# Shaping an antibody against a Bacillus DUF3954 protein

A phenylalanine in a surface loop stood at the heart of this site, where both chains of the starting antibody reached it. Around it lay other hydrophobic side chains, accessible backbone and several positive charges. The target was a DUF3954 domain-containing protein from Bacillus, possibly a single domain of it, and the binder was an antibody Fv.

Target sequence: MEVKERKTLVVGDKLMALHDEKLFDHVTKDKVYPVMKVTGTGFYIVNDNGVECFPIGVRFKIITE

Starting design: VH: EVQLVQSGAEVKKPGESLKISCKGSGYTFTWYIIGWVRQMPGKGLEWMGDIDLDDSLTTYSEKFKVQVTISADKSISTAYLQWSSLKASDTAMYYCARGASTSPYDNPVLYDYWGQGTLVTVSS VL: DIVMTQTPLSLSVTPGQPASISCRSSQSLLEGEGESVLHWYLQKPGQSPQLLIYKVSNRFSGVPDRFSGSGSGTDFTLKISRVEAEDVGVYYCSQHYTFPPTFGQGTKVEIK

Predicted starting complex, target first:
């Protein structure tokens, strides 16, 4: 069984970064990033530099509070 | 420092089984994907498949999905590529590479660090 | 599958001269109205591939600024402003925007 089921993200969902990302799009561990846009294969956040980006190299946890 | 260390070169005969390994160090192994890429002698790069180390789910190229098995042992930070019956056409260099992923979605993968490669020679 | 087509397949360059490599995808790599998800790798002789450029134009850590990328949608270009001996190798464009991930055929860059 190799096909994953994924929760559907919507704009406004909150994602908490599980680790720092300093090589690509600048995301800080434990910081919460709202989903700004959802596309067919991914999502956009505003990174630590204030840039709306399609993040690479970091895992997020969905915050359900 | 992130490192991916692959098992050594293999010389095999057609019909034999083989399992090659890729050990990650210097990072949290289960936060990433390990992908496998084939390079036939004198040829380009071909994506074979990957394994998401968070949940151990595998994704295969259609070309390779009946030919190889991808697996991992998280307790020793190691991913595997395995054949049950090698063919001469499997002679190639095999790379593992670390890929980024997001836990809520399958996202586009970017391979930031690569292993040194494992040369597999299968001769009849 | 998205076919990635590189031109030329081989380049012979005098040191200090510019080089340009084209990559075309059979389908758009544009993520929504935003970024194109196209990467470049370099495989130096006898070495593993290494990430060079990500998301069209962003240099990976340690990559000299003589490397630049541009393009959008289906047409992409990697440029080396002044080729040095250490730049010899095979350059691959790659997409992992649409399953399955695919690579271009490679462009071999040599010094003449």
């Amino acid at each position: 069984m190799e096909v994953k089921e994924r929760k559907t993200l919507v704009v406004g969902d909150k994602l908490m970064a599980l680790h720092d990302e300093k090589l690509f799009d600048h995301v800080t561990k434990d910081k919460v990033y709202p989903v700004m846009k959802v596309t067919g294969t991914g999502f956009y956040i505003v990174n630590d530099n204030g840039v709306e980006c399609f993040p690479i190299g970091v895992r997020f946890k969905i915050i359900t509070e | 420092e992130v490192q991916l260390v692959q098992s050594g070169a293999e010389v095999k005969k057609p019909g034999e089984s083989l399992k090659i390994s890729c050990k990650g160090s210097g990072y949290t192994f289960t936060w990433y994907i390990i992908g496998w890429v084939r390079q036939m002698p004198g040829k380009g790069l071909e994506w074979m498949g990957d394994i998401d180390l968070d949940d151990s789910l595998t994704t295969y190229s259609e070309k390779f999905k009946v030919q190889v098995t991808i697996s991992a042992d998280k307790s020793i930070s190691t991913a595997y590529l395995q054949w049950s019956s090698l063919k001469a056409s499997d002679t190639a260099m095999y790379y593992c590479a670390r890929g980024a992923s997001t836990s809520p979605y399958d996202n586009p993968v970017l391979y930031d660090y690569w292993g040194q490669g494992t040369l597999v020679t299968v001769s009849s | 599958d998205i076919v990635m087509t590189q031109t030329p397949l081989s380049l012979s360059v005098t040191p200090g001269q510019p080089a340009s490599i084209s990559c075309r995808s059979s389908q758009s790599l544009l993520e929504g109205e935003g970024e194109s998800v196209l990467h470049w790798y370099l495989q130096k002789p006898g070495q593993s591939p290494q990430l060079l450029i990500y998301k069209v134009s962003n240099r990976f850590s340690g990559v000299p600024d003589r490397f630049s990328g541009s393009g959008s949608g289906t047409d992409f270009t990697l440029k080396i402003s002044r080729v040095e001996a250490e730049d010899v190798g095979v350059y691959y464009c790659s997409q992992h925007y649409t399953f399955p991930p695919t690579f271009g055929q490679g462009t071999k860059v040599e010094i003449k």

All structures and binding outcomes described here were computed, not measured. Residues are numbered sequentially along each chain, without an antibody numbering scheme.

At the start, that phenylalanine, target Phe54, met heavy-chain Pro108 and light-chain Glu31. Target Phe24 lay against heavy-chain Leu110 and light-chain Leu51, Tyr54 and Phe60, while aspartates in CDR-H2 paired with target Lys4, Arg6 and Arg59.

## 1. Heavy-chain D106Q / light-chain V37L

The variant with heavy-chain D106Q and light-chain V37L outperformed the start in silico. In CDR-L1, Val37 had only grazed target Phe54, whereas the longer leucine packed against it. In CDR-H3, Asp106 had brushed target Lys4 and Thr41, and glutamine merely brushed Arg6. Better coverage of the phenylalanine was a plausible cause, though neither change was tested alone. Both were carried forward.

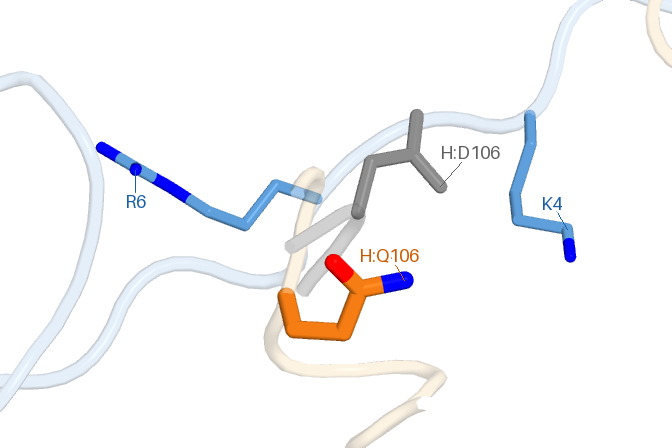
Heavy-chain D106Q near target Lys4 and Arg6, with the old side chain gray, the new one orange and target residues blue. These views use one predicted model apiece and draw its polar contacts as dashes; the discussion ignores those that don't recur across predictions.

## 2. Heavy-chain L57K/L110Y

Heavy-chain L57K/L110Y ranked lower than the best design so far. Leu57 in CDR-H2 had rested on target Glu2 and Lys4, and Leu110 in CDR-H3 on target Phe24 and Ile56. The variant could not be placed reliably, leaving its contacts unknown. Lysine may have been repelled by Lys4, or tyrosine may have been too bulky for the hydrophobic patch.

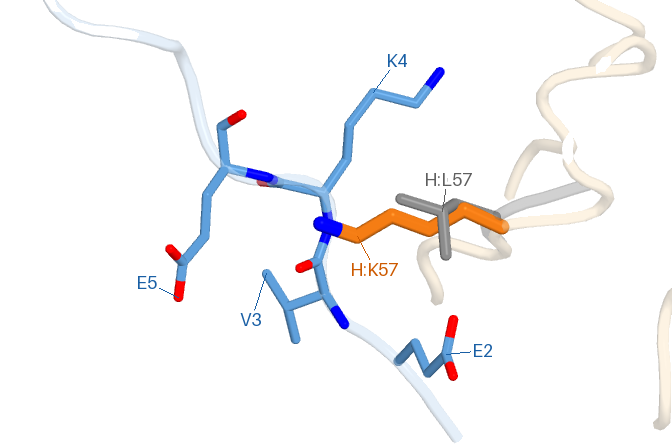
Heavy-chain L57K, laid onto the earlier design's pose, beside target Glu2, Val3, Lys4 and Glu5.

## 3. Heavy-chain T59Y/A100N

With heavy-chain T59Y/A100N, the antibody was expected to be a weaker binder. Tyr59 in CDR-H2 only skimmed target Lys4 and Arg6, adding little to threonine's faint contact. In CDR-H3, Ala100 had touched target Phe24, while asparagine lay against Gly57. Heavy-chain Tyr105 also left target Phe60, so the larger side chains seemed to bring no useful extra packing.

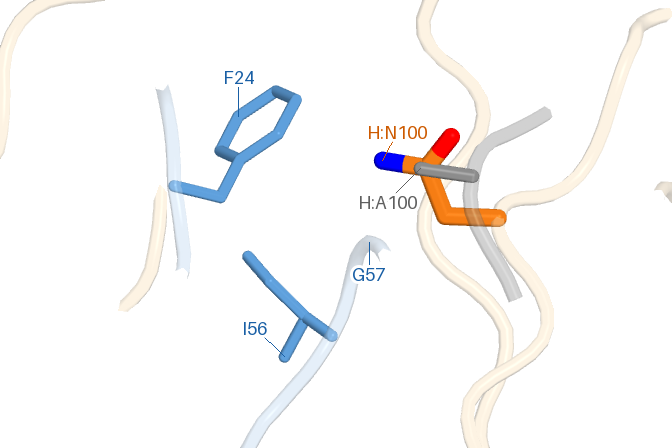
Heavy-chain A100N with target Phe24, Ile56 and Gly57.

## 4. Heavy-chain A100D / light-chain L37F

Pairing heavy-chain A100D with light-chain L37F underperformed in silico. Asp100 met target Ile56 where alanine had met Phe24. Phe37 kept leucine's contact with target Phe54 and added Thr41, but CDR-H3 lost packing on target Pro55 and Phe60. One possible cost was stripping water from a carboxylate beside a hydrophobic side chain.

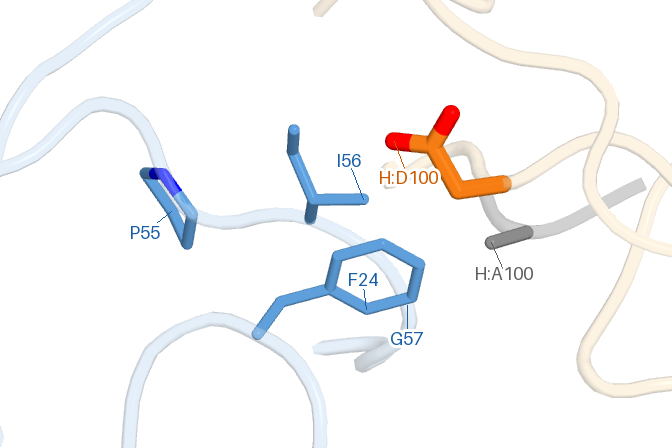
Heavy-chain A100D among target Phe24, Pro55, Ile56 and Gly57.

## 5. Heavy-chain W31N/S101P/Y105F

Heavy-chain W31N/S101P/Y105F ranked about level with the best design so far and was not kept. In CDR-H1, Asn31 preserved tryptophan's contacts with target His19 and Arg59 and added a hydrogen bond to the Leu18 backbone. In CDR-H3, Pro101 exchanged serine's backbone bond with target Ile56 for packing on Arg59. Tyr105 had covered target Lys7, Leu9, Phe43, Phe60 and Ile62, but phenylalanine reached only Arg6 and Lys7. Gains and losses may have cancelled.

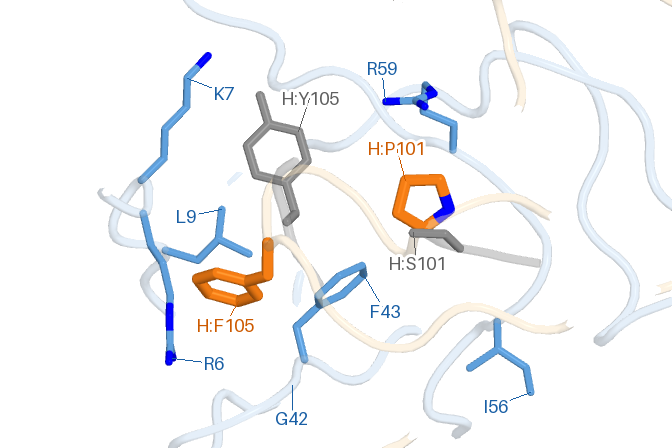
Heavy-chain S101P/Y105F with target residues including Arg6, Lys7, Ile56 and Arg59.

## 6. Heavy-chain D52N/Y105F / light-chain E35D

Heavy-chain D52N/Y105F with light-chain E35D ranked lower. Asp52 in CDR-H2 had formed salt bridges with target Lys4 and Arg59, while neutral asparagine held no lasting contact, although heavy-chain Asp54 took up Arg59. Phe105 kept target Leu9 and Ile62 but left both phenylalanines. In CDR-L1, Asp35 lost glutamate's packing and hydrogen bond with target Phe54, perhaps because it was too short.

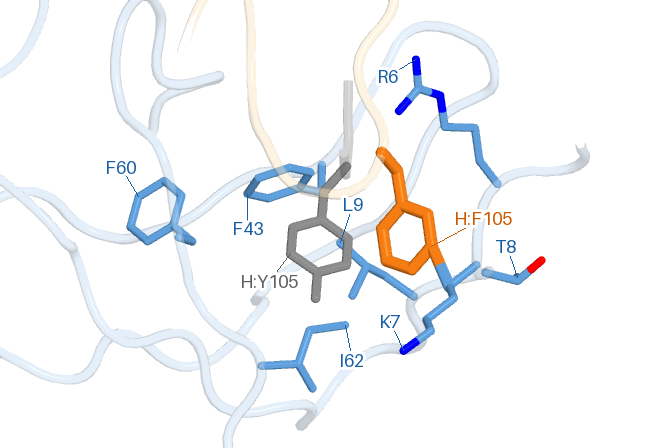
Heavy-chain Y105F with target residues including Arg6, Leu9, Phe43, Phe60 and Ile62.

## 7. Heavy-chain T59R/L110F

A weaker binder was predicted from heavy-chain T59R/L110F. Thr59 had hardly reached target Lys4, and Leu110 had fitted against target Phe24 and Ile56. No dependable pose emerged for the variant. As with tyrosine earlier, a ring at position 110 may have crowded the patch, but an arginine near Lys4 could also have been responsible.

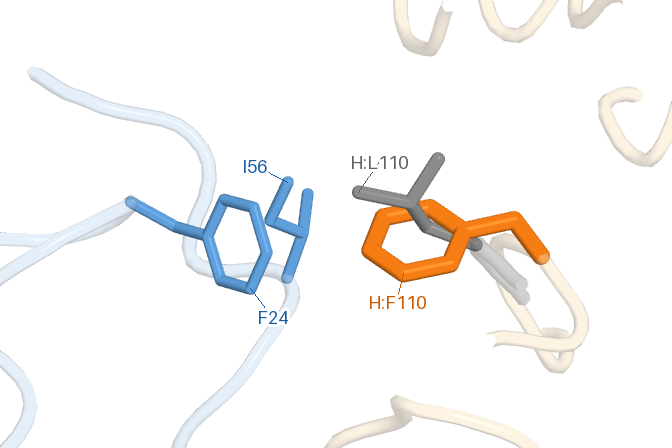
Heavy-chain L110F beside target Phe24 and Ile56.

## 8. Heavy-chain S101R/Y105F

The heavy-chain S101R/Y105F variant underperformed in silico. Serine's backbone bond with target Ile56 disappeared, and Arg101 sat close to target Arg59, where like charges probably repelled. Phe105 retained only target Leu9 and Phe43 from tyrosine's broader footprint. Light-chain Glu31 also lost contacts along target Thr39 to Thr41.

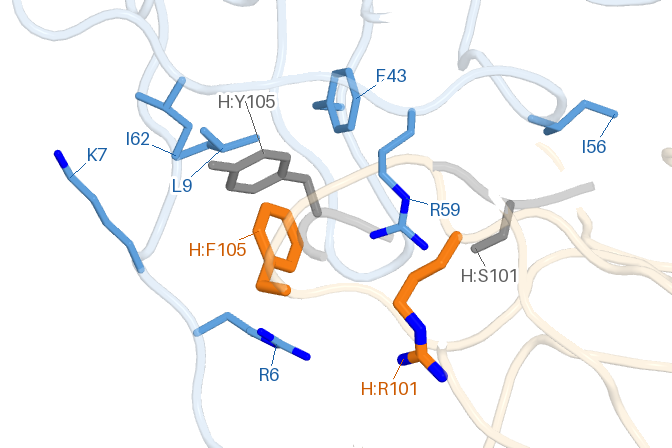
Heavy-chain S101R/Y105F with target residues including Leu9, Phe43, Ile56 and Arg59.

## 9. Heavy-chain W31D/Y105F

Heavy-chain W31D/Y105F ranked lower than the best design so far. Asp31 maintained tryptophan's contacts with target His19 and Arg59, but Phe105 left the hydrophobic surface and only grazed target Arg6. Phenylalanine had covered less than tyrosine in each variant carrying it, suggesting a poorer fit, though it always came with other changes.

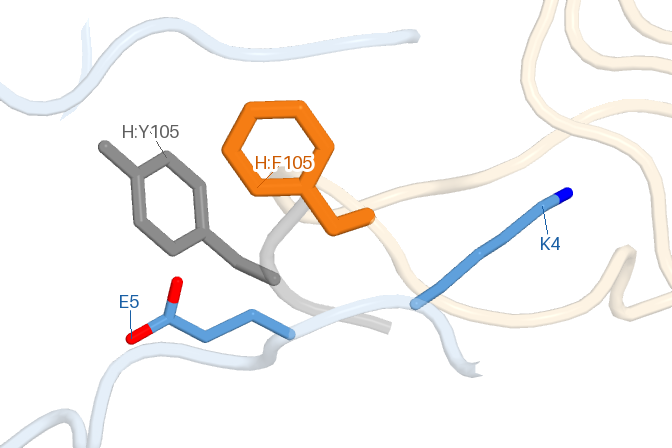
Heavy-chain Y105F near target Lys4 and Glu5, with the old binder laid onto the new pose.

## 10. Heavy-chain N107D/L110I / light-chain Y54V

Heavy-chain N107D/L110I with light-chain Y54V ranked far higher and became the best design so far. In CDR-H3, Asn107 had scarcely touched target Arg6 and Thr41, whereas aspartate formed a salt bridge with Arg6. Ile110 gave up most of leucine's packing. In the light-chain framework, Val54 stayed on target Phe24 without tyrosine's hydrogen bond to the Leu23 backbone.

Elsewhere, heavy-chain Asp55 paired with target Lys4, and heavy-chain Tyr32 met target His19. Better charge pairing may have outweighed the lost contacts, but the three changes could not be credited separately.

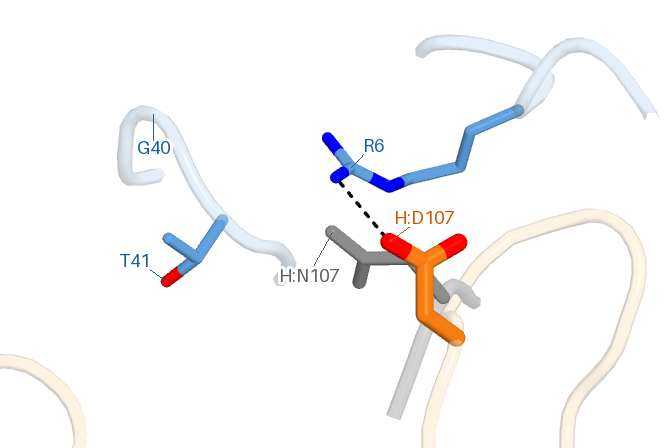
Heavy-chain N107D with target Arg6, Gly40 and Thr41.

## 11. Heavy-chain Y32T/D52Q/A100L

With heavy-chain Y32T/D52Q/A100L, the design was expected to be a much weaker binder. Thr32 in CDR-H1 lost the ring's contact with target His19, and Gln52 made neither of aspartate's salt bridges to target Lys4 and Arg59. Leu100 simply lay on target Gly57, as alanine had. Both neutral replacements of Asp52 had now accompanied a decline, suggesting that its charge mattered.

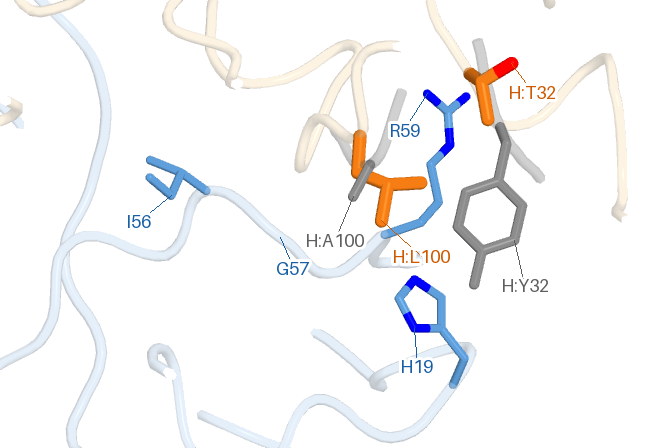
Heavy-chain Y32T/A100L with target His19, Ile56, Gly57 and Arg59.

## 12. Heavy-chain Y32S/Q106D

Heavy-chain Y32S/Q106D underperformed by a wide margin in silico. In the best design so far, Tyr32 touched target His19, while Gln106 had settled against target Gly42, Phe43 and Phe54, bonding to the backbone of Phe43 and Pro55. The variant's pose was too uncertain to read. In principle, serine offered little to pack with, and aspartate lacked glutamine's reach and hydrogen-bond donor.

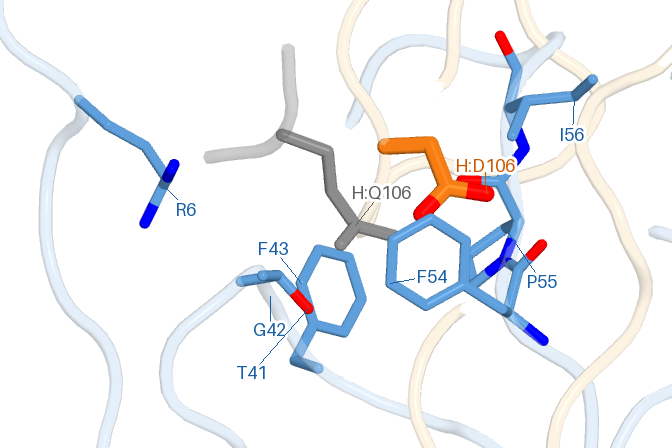
Heavy-chain Q106D, laid onto the earlier design's pose, with target residues including Gly42, Phe43, Phe54 and Pro55.

## 13. Heavy-chain S101E/T102F/Q106V

The heavy-chain S101E/T102F/Q106V variant ranked far lower. Ser101 had shared a backbone bond with target Arg59, and Thr102 had packed on target Phe43 and Phe60 while bonding to the backbone of Pro55 and Val58. These contacts and those of Gln106 gave way to glancing ones. This stretch of CDR-H3 apparently relied on side-chain hydrogen bonds that phenylalanine and valine could not supply.

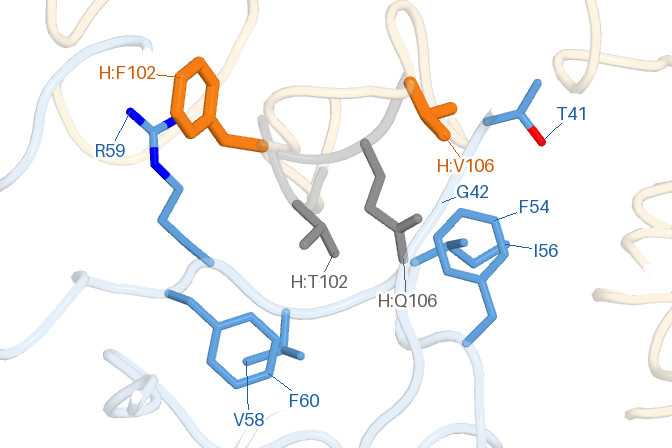
Heavy-chain T102F/Q106V with target residues including Thr41, Phe54, Val58, Arg59 and Phe60.

## 14. Heavy-chain W31H / light-chain E31Y

Heavy-chain W31H with light-chain E31Y performed about the same in silico and was not adopted. Histidine kept tryptophan's contacts with target Leu18 and Arg59 but lost His19. In CDR-L1, glutamate's hydrogen bonds to target Thr39, Thr41 and Tyr44 gave way to tyrosine packing on Thr41. New contacts from light-chain Gly32 and heavy-chain Thr102 may have compensated.

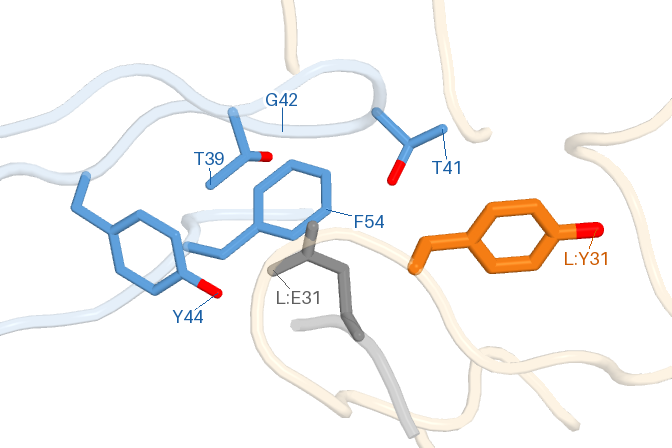
Light-chain E31Y with target Thr39, Thr41, Gly42, Tyr44 and Phe54.

## 15. Heavy-chain L57Y/Q106W

Weaker binding was expected from heavy-chain L57Y/Q106W. Tyr57 rested on target Lys4, just as leucine had. Trp106, however, lost glutamine's packing and bonds to the target backbone, and only brushed target Thr41. The indole was probably too large for the space glutamine had occupied.

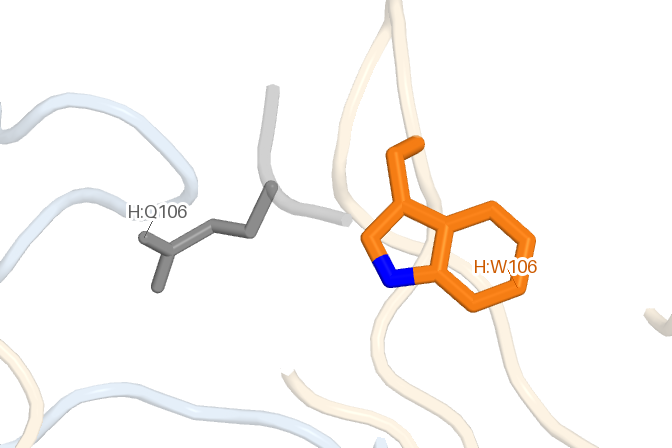
Heavy-chain Q106W, with the old binder laid onto the new pose.

## 16. Heavy-chain Y105W/I110L

Heavy-chain Y105W/I110L outperformed the best design so far in silico, and both changes were carried forward. Trp105 kept tyrosine's contacts with target Lys7, Leu9, Phe43 and Ile62 and extended to Lys61. The restored Leu110 packed on target Phe24 and Ile56, where isoleucine had only skimmed Phe24. A broader ring and a better-shaped aliphatic side chain may both have helped, despite the loss of hydrogen bonds from heavy-chain Ser103 and Pro104.

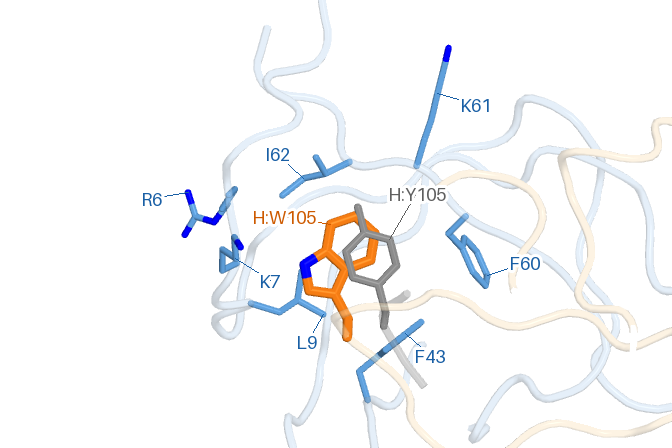
Heavy-chain Y105W with target residues including Lys7, Leu9, Phe43, Lys61 and Ile62.

## 17. Light-chain E35G/Y97N

Light-chain E35G/Y97N ranked far lower. Glycine removed glutamate's hydrogen bond to the backbone of target Phe54, and Asn97 in CDR-L3 barely reached target Thr41, on which tyrosine had rested. The antibody also shifted, taking heavy-chain Pro108 off target Phe54 and heavy-chain Leu110 off target Phe24. One or both light-chain side chains may have helped hold CDR-H3 in position.

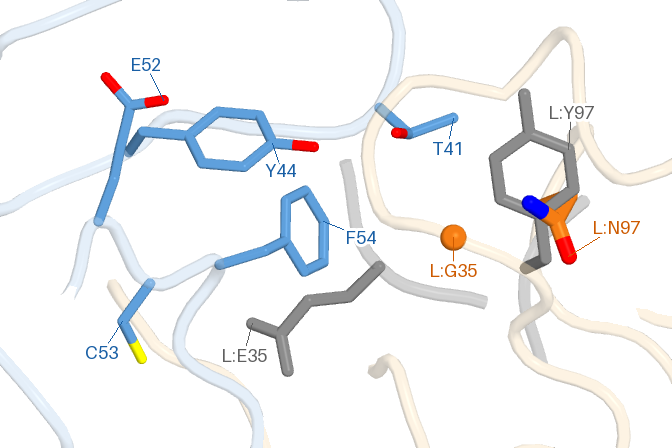
Light-chain E35G/Y97N with target Thr41, Tyr44, Glu52, Cys53 and Phe54.

## The best design and what the target wanted

Variant 16 was the best overall and ranked far higher than the start, with a confidently predicted interface. It carried heavy-chain Y105W/D106Q/N107D and light-chain V37L/Y54V.

Final design: VH: EVQLVQSGAEVKKPGESLKISCKGSGYTFTWYIIGWVRQMPGKGLEWMGDIDLDDSLTTYSEKFKVQVTISADKSISTAYLQWSSLKASDTAMYYCARGASTSPWQDPVLYDYWGQGTLVTVSS VL: DIVMTQTPLSLSVTPGQPASISCRSSQSLLEGEGESLLHWYLQKPGQSPQLLIVKVSNRFSGVPDRFSGSGSGTDFTLKISRVEAEDVGVYYCSQHYTFPPTFGQGTKVEIK

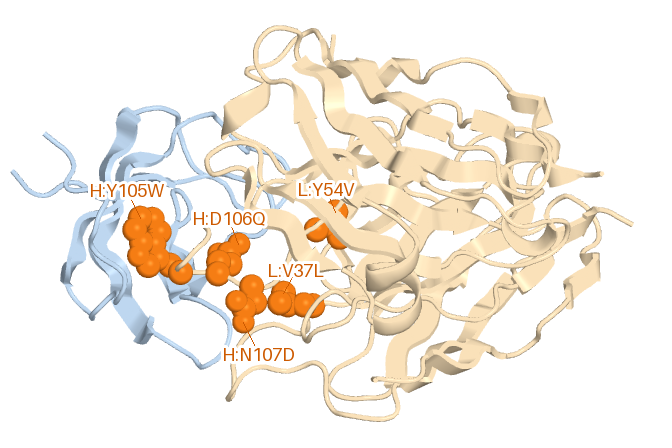
The final complex, with the target pale blue, the binder pale orange and side chains that differ from the start as orange spheres.

The predictions favored an interface carried by CDR-H3, though changes always came in groups, so each preference remained an inference. On the heavy chain, this meant a broad aromatic at 105 over target Leu9, Phe43 and Ile62, and leucine at 110 against target Phe24 and Ile56. Between these patches, polar Thr102 and Gln106 bonded to the target backbone, and position 100 stayed small. Tyr32 covered target His19, and acidic residues at 52 and 107 suited the target's positive charges, although the Asp107 salt bridge was absent from the final model.

On the light chain, the predictions favored Leu37 and the long Glu35 at target Phe54, Tyr97 on target Thr41, and hydrophobic Val54 on target Phe24. Light-chain Phe60 and Lys55, never varied, added packing on Phe24 and a salt bridge to target Asp25, respectively.

The lower-ranked variants argued against neutralizing heavy-chain Asp52, placing positive charge near target Lys4 or Arg59, putting rings at heavy-chain 102, 106 or 110, and shortening heavy-chain Tyr32 and Gln106 or light-chain Glu35 and Tyr97.